The starting design was a 124-residue nanobody (VHH) modelled against the protein component of ribonuclease P from Pseudomonadota.

Starting design: QVQLVESGGGLVQPGGSLRLSCAASGFSFLLFNMNWVRQPPGKGLEWVSGIGGVTGATTYADSVEGRFTIIRDNDKKMVYLQMTSLKTEDTAVYYCAREGREGEGGEPIMLIVEGQGTQVTVSS

Target: MARIARLKQRSEFLRAASQGRKWATRGLVLQAVPSPASDPPAGVPTEPRIGFTASKRVGGAVERNRAKRRLRAAVDRVIPDHAARGYDYVVIARPETLGRPFDALVGDLRAALGRLGLDRLAAPKDRDTGSPASEPPVPRRTSPEARNE

All structures and binding outcomes described here came from computation, and none was measured. Residues are numbered sequentially along each chain, not by an antibody scheme.

The binder's long third loop ran along two target strands, pairing backbone to backbone with Lys22 and Ala24 on one and Val138 and Arg140 on the other. In the first loop, binder Leu31 and Phe32 lay against target Arg21. In the second, binder Val54 rested on target Ala84, Tyr87 and Leu118. Each round edited the best design so far, called the template.

Round 1 combined L31R and V113R, and the variant scored far below the template. Binder Leu31 had nestled among target Gly20, Arg21, Ala32 and Tyr87, while binder Val113 had paired with the backbone of target Arg140 and Thr142. The variant could not be placed reliably. Both edits put positive charge near a target arginine, so repulsion was plausible, but their effects could not be separated.

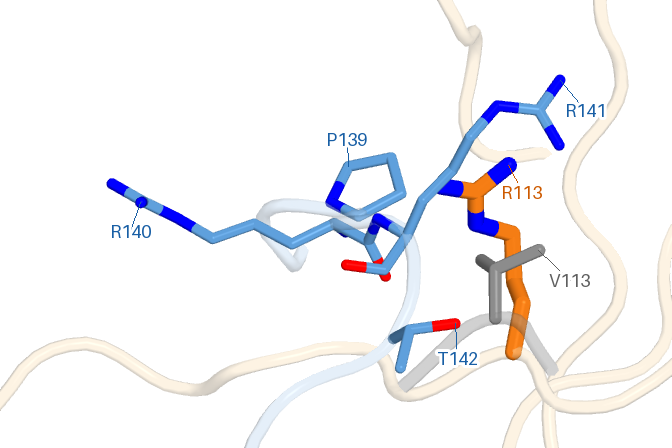
V113R laid onto the template's pose, with the old side chain gray, the new one orange and target Pro139, Arg140, Arg141 and Thr142 blue. Dashes in these pictures mark polar contacts in a single prediction; the discussion ignores those that don't recur across predictions.

With T58E and E99Y in round 2, computed binding went down. Binder Thr58 had only grazed target Lys125, whereas binder Glu99, at the base of the third loop, had formed salt bridges with target Arg21 and Arg115. No dependable pose emerged. Removing that acid was a likely cause, although T58E may have contributed.

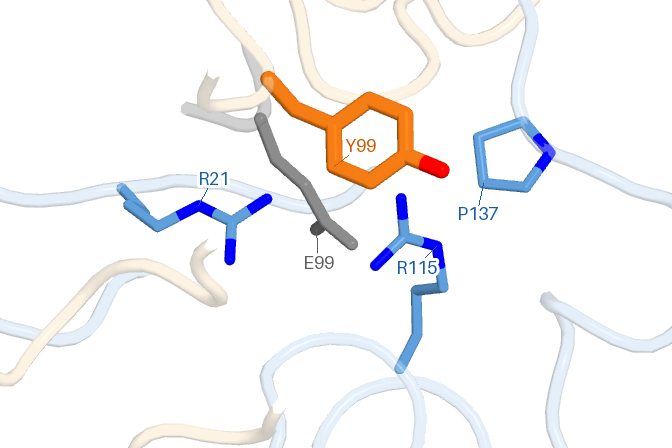
E99Y overlaid on the template's pose, with target Arg21, Arg115 and Pro137.

Round 3 tested G103P, which was far inferior by the score. In the third loop, binder Gly103 had made backbone hydrogen bonds with target Lys22 and Ala24, and the variant's placement was uncertain. Proline lacks an amide hydrogen and restricts the backbone, so it probably could not take glycine's place in this pairing.

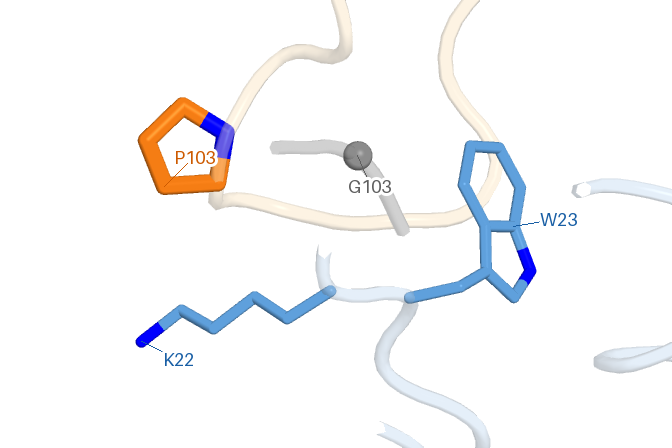
G103P overlaid on the template's pose, beside target Lys22 and Trp23.

Round 4 introduced I112D, and computed binding went up sharply. Near the end of the third loop, binder Ile112 had hardly reached target Arg140. The aspartate formed a salt bridge with that arginine and lay against target Thr142, suggesting that an acid suited this basic stretch better than a hydrocarbon. Elsewhere, binder Ile109 gained contact with target Trp23. This variant became the template.

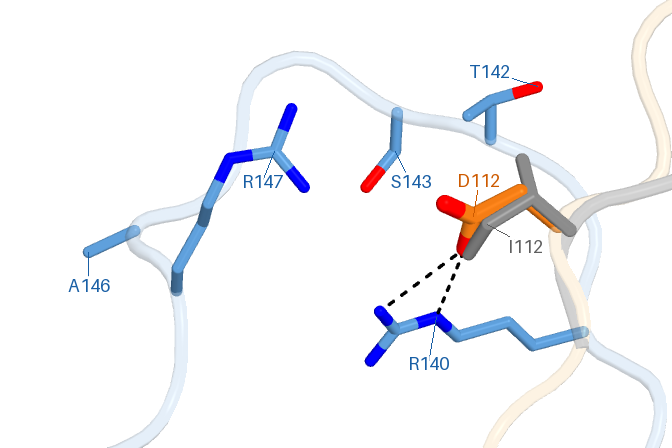
I112D with target Arg140, Thr142, Ser143 and Arg147.

In round 5, M110F and D112Y together scored far below the template. Binder Phe110 touched target Val138 and Arg140, as the methionine had. Binder Tyr112 lay along target Arg140, Thr142 and Ser143 but gave up the salt bridge, and binder Glu99 lost its bridge to target Arg115. Lost charge pairing was a reasonable explanation, though a cost from the rigid ring at 110 could not be excluded.

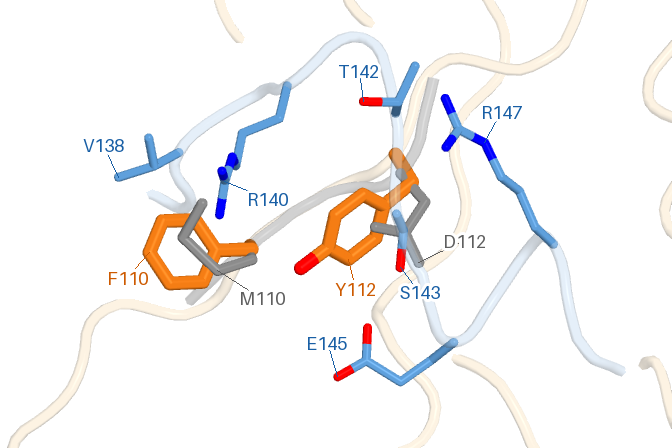
D112Y and M110F with target Val138, Arg140, Thr142 and Ser143.

V54A, in round 6, sent computed binding steeply down. Binder Val54 had been seated against target Gly117 and Leu118, whereas the alanine met only target Tyr87. Contacts also rearranged in the first loop, where binder Leu31 lost a backbone hydrogen bond to target Arg21. A lone methyl group was probably too small to cover this largely nonpolar patch.

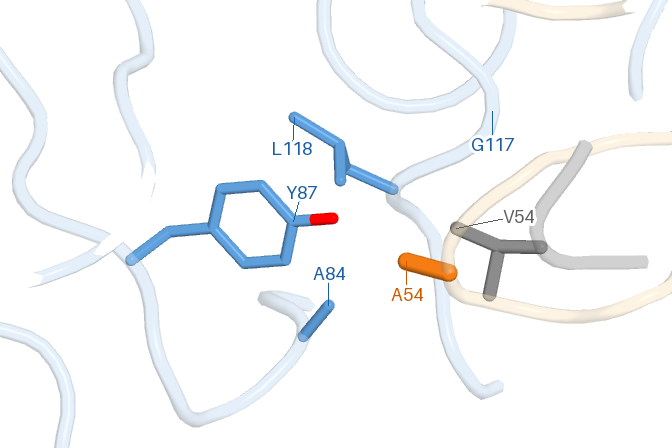
V54A with target Ala84, Tyr87, Gly117 and Leu118.

The round 7 edit, G53P, was superior by the score. Binder Gly53 had made no consistent contact, but the proline settled against target Gly117. The pose shifted, giving binder Leu30 a backbone hydrogen bond to target Tyr87 and bringing binder Leu31 onto target Ala32 and Pro34, while binder Val54 left Gly117. Proline may have both added surface and steadied the second loop. It joined I112D in the template.

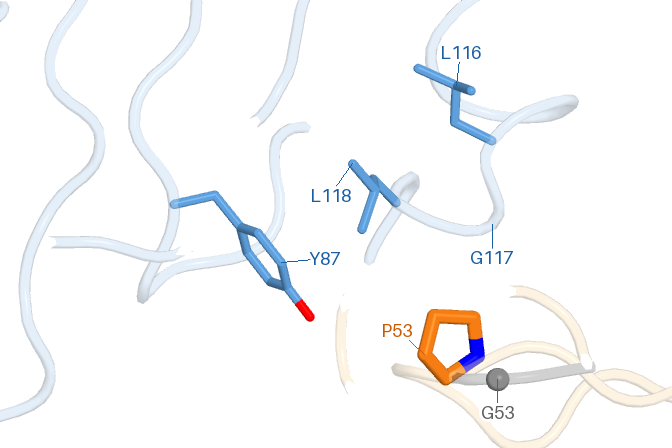
G53P with target Tyr87, Leu116, Gly117 and Leu118.

Round 8 paired L31D with E99Q, and the result was far inferior by the score. The binder adopted a different pose. Its Leu31 had filled a site formed by target Gly20, Arg21, Ala32, Val33, Pro34 and Tyr87, but the aspartate merely brushed target Arg85. Binder residue 99 exchanged its salt bridge with target Arg21 for a hydrogen bond to the backbone of target Arg120. Charging a mostly nonpolar contact, neutralizing the acid, or both could have been responsible.

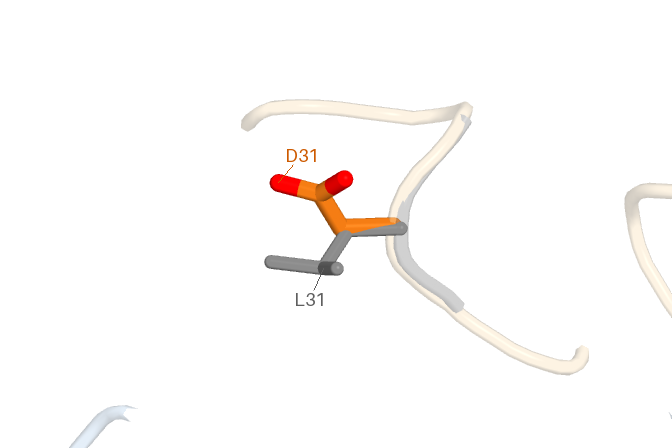
L31D with the old binder laid onto the new pose and no target residue near enough to draw.

After F32Q in round 9, computed binding went down markedly. Binder Phe32 had pressed against target Arg21, which the glutamine scarcely touched. An aromatic ring offers arginine a broad, flat face, and a flexible polar side chain was apparently a poor substitute.

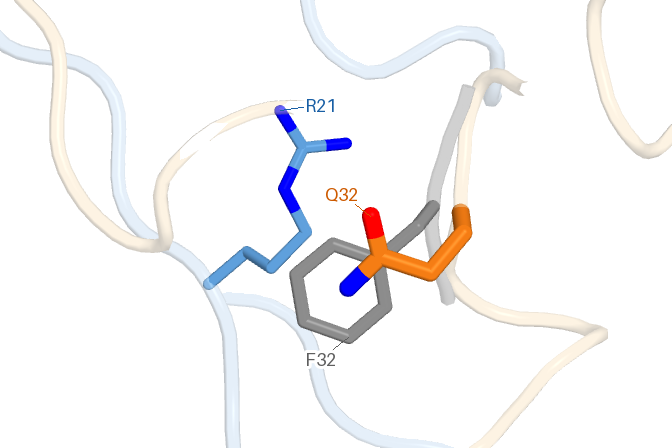
F32Q beside target Arg21.

Round 10 made the edit L31M, which scored below the template. The methionine kept most of the leucine's contacts, including the backbone hydrogen bond to target Arg21, but no longer reached target Gly20. Binder Asn33 also lost a hydrogen bond to the backbone of target Arg115. Since both side chains are nonpolar, leucine's branched shape seemed to matter.

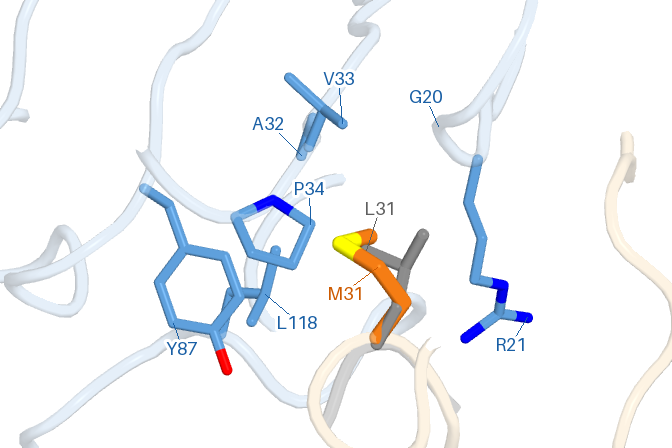
L31M among target Gly20, Arg21, Ala32, Val33, Pro34 and Tyr87.

F32Y and I109F came together in round 11 and proved far inferior by the score. Binder Phe32 had leaned on target Arg21, and binder Ile109 had touched target Trp23 while pairing with the backbone of target Val138. The variant had no trustworthy pose. Both replacements were larger and may have crowded the interface, but neither was tested alone.

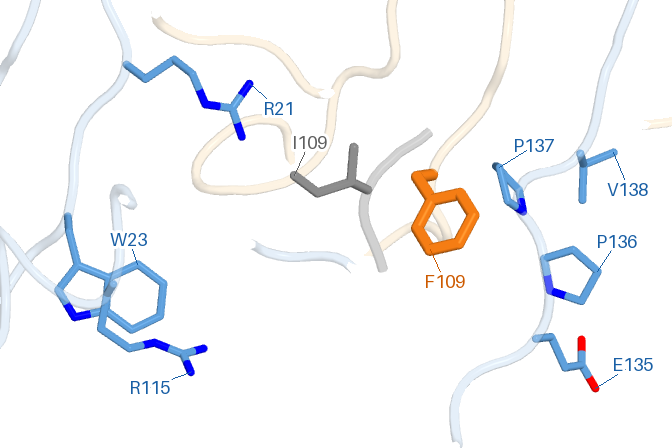
I109F with target Trp23, Arg115, Pro137 and Val138.

In round 12, P108V scored far below the template. At this third-loop position, both proline and valine contacted target Val138, and binder Arg101 gained a hydrogen bond to the backbone of target Ala17. The contacts did not explain the drop, which may have reflected the loss of proline's restraint on the loop.

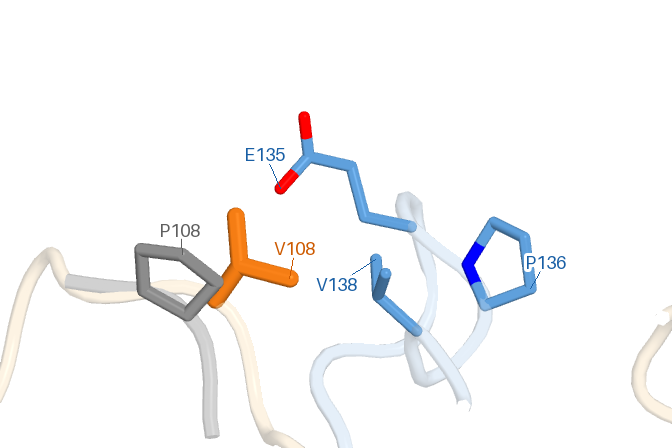
P108V with target Glu135, Pro136 and Val138.

Round 13 tried G103F, and computed binding went far down. The backbone bonds to target Lys22 and Ala24 survived, and the ring added contacts with target Trp23 and Arg115. However, binder Leu31 parted from target Tyr87, and binder Glu104 from target Ala24. Taken with G103P, this suggested that the position needed glycine's small size or backbone freedom more than extra contact.

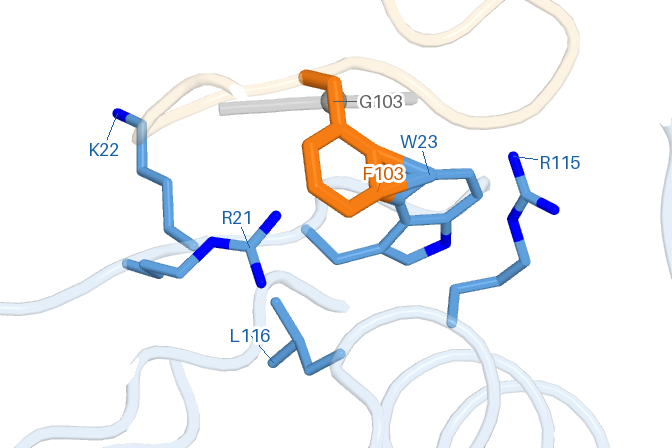
G103F with target Lys22, Trp23 and Arg115.

The round 14 variant, P53L with M110N, was inferior by the score. Binder Leu53 kept the contact with target Gly117 and added target Leu118, while binder Asn110 held target Arg140 but lost target Val138. Binder Thr55 and Thr58 also lost their respective contacts with target Arg120 and Pro124. The cost could have come from a reshaped second loop, reduced nonpolar contact at 110, or both.

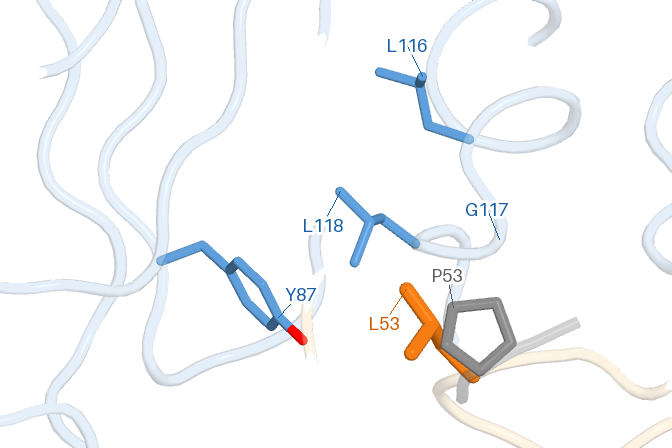
P53L with target Tyr87, Leu116, Gly117 and Leu118.

Round 15 combined L30M and G105E, and the pair scored above the template. Binder Met30 kept the backbone hydrogen bond to target Tyr87. Binder Glu105 retained the glycine's pairing with target Ala24, added contact with target Thr25 and hydrogen-bonded to the backbone of target Arg26, although it lay near the like charge of target Asp108. Binder Thr58 lost its backbone bond to target Pro124. The new contacts pointed toward position 105, but neither edit was isolated. Both were carried forward.

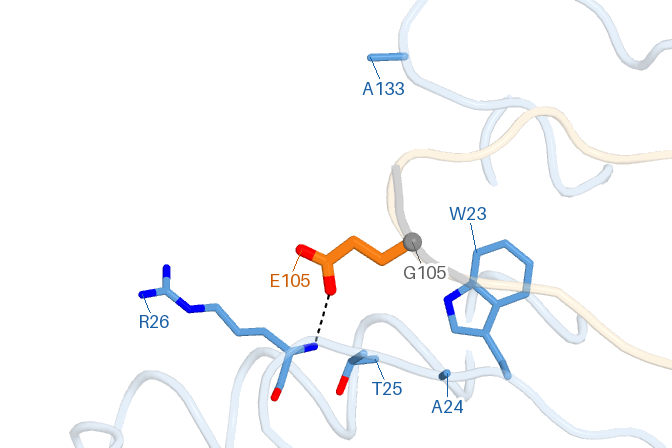
G105E with target Trp23, Ala24, Thr25 and Arg26.

With P108G in round 16, computed binding went down. Binder Pro108 had only skimmed target Val138, and the glycine made no lasting contact. Nearby, binder Glu105 came away from target Thr25. Since valine had also fared poorly here, proline probably served mainly to shape the loop.

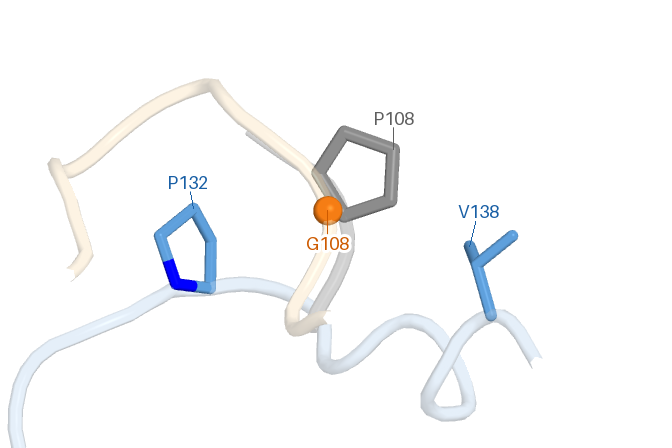
P108G with target Pro132 and Val138.

The best design overall was the round 15 variant, which carried L30M, G53P, G105E and I112D. It scored far above the starting design, and its interface was predicted with confidence.

Final design: QVQLVESGGGLVQPGGSLRLSCAASGFSFMLFNMNWVRQPPGKGLEWVSGIGPVTGATTYADSVEGRFTIIRDNDKKMVYLQMTSLKTEDTAVYYCAREGREGEEGEPIMLDVEGQGTQVTVSS

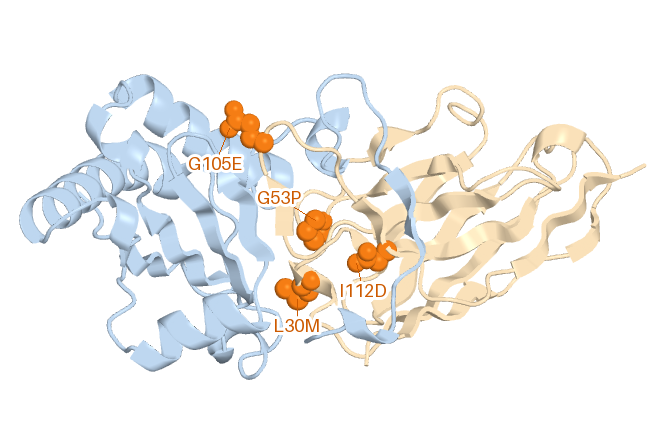
The whole final complex, with the target pale blue, the binder pale orange and the side chains that differ from the start as orange spheres.

Overall, the predictions favored a binder whose third loop paired with the target's backbone at Lys22 and Ala24 and from Val138 to Thr142. Within that loop they favored glycine at 103, proline at 108 and an aspartate at 112 facing target Arg140. Outside it, they preferred a branched leucine at 31 beside target Ala32, Pro34 and Tyr87, phenylalanine at 32 against target Arg21, and proline at 53 with valine at 54 over target Gly117 and Leu118. Support for glutamate at binder positions 99 and 105, methionine at 30 and the original nonpolar residues at 109, 110 and 113 was less direct, because it came from paired edits. The predictions disfavored shrinking residue 54, removing the ring at 32 and replacing the glycine at 103 or the proline at 108, even when contacts were kept or added. Less certainly, they also weighed against charge at 31, arginine at 113 and the loss of acids that faced the target's arginines.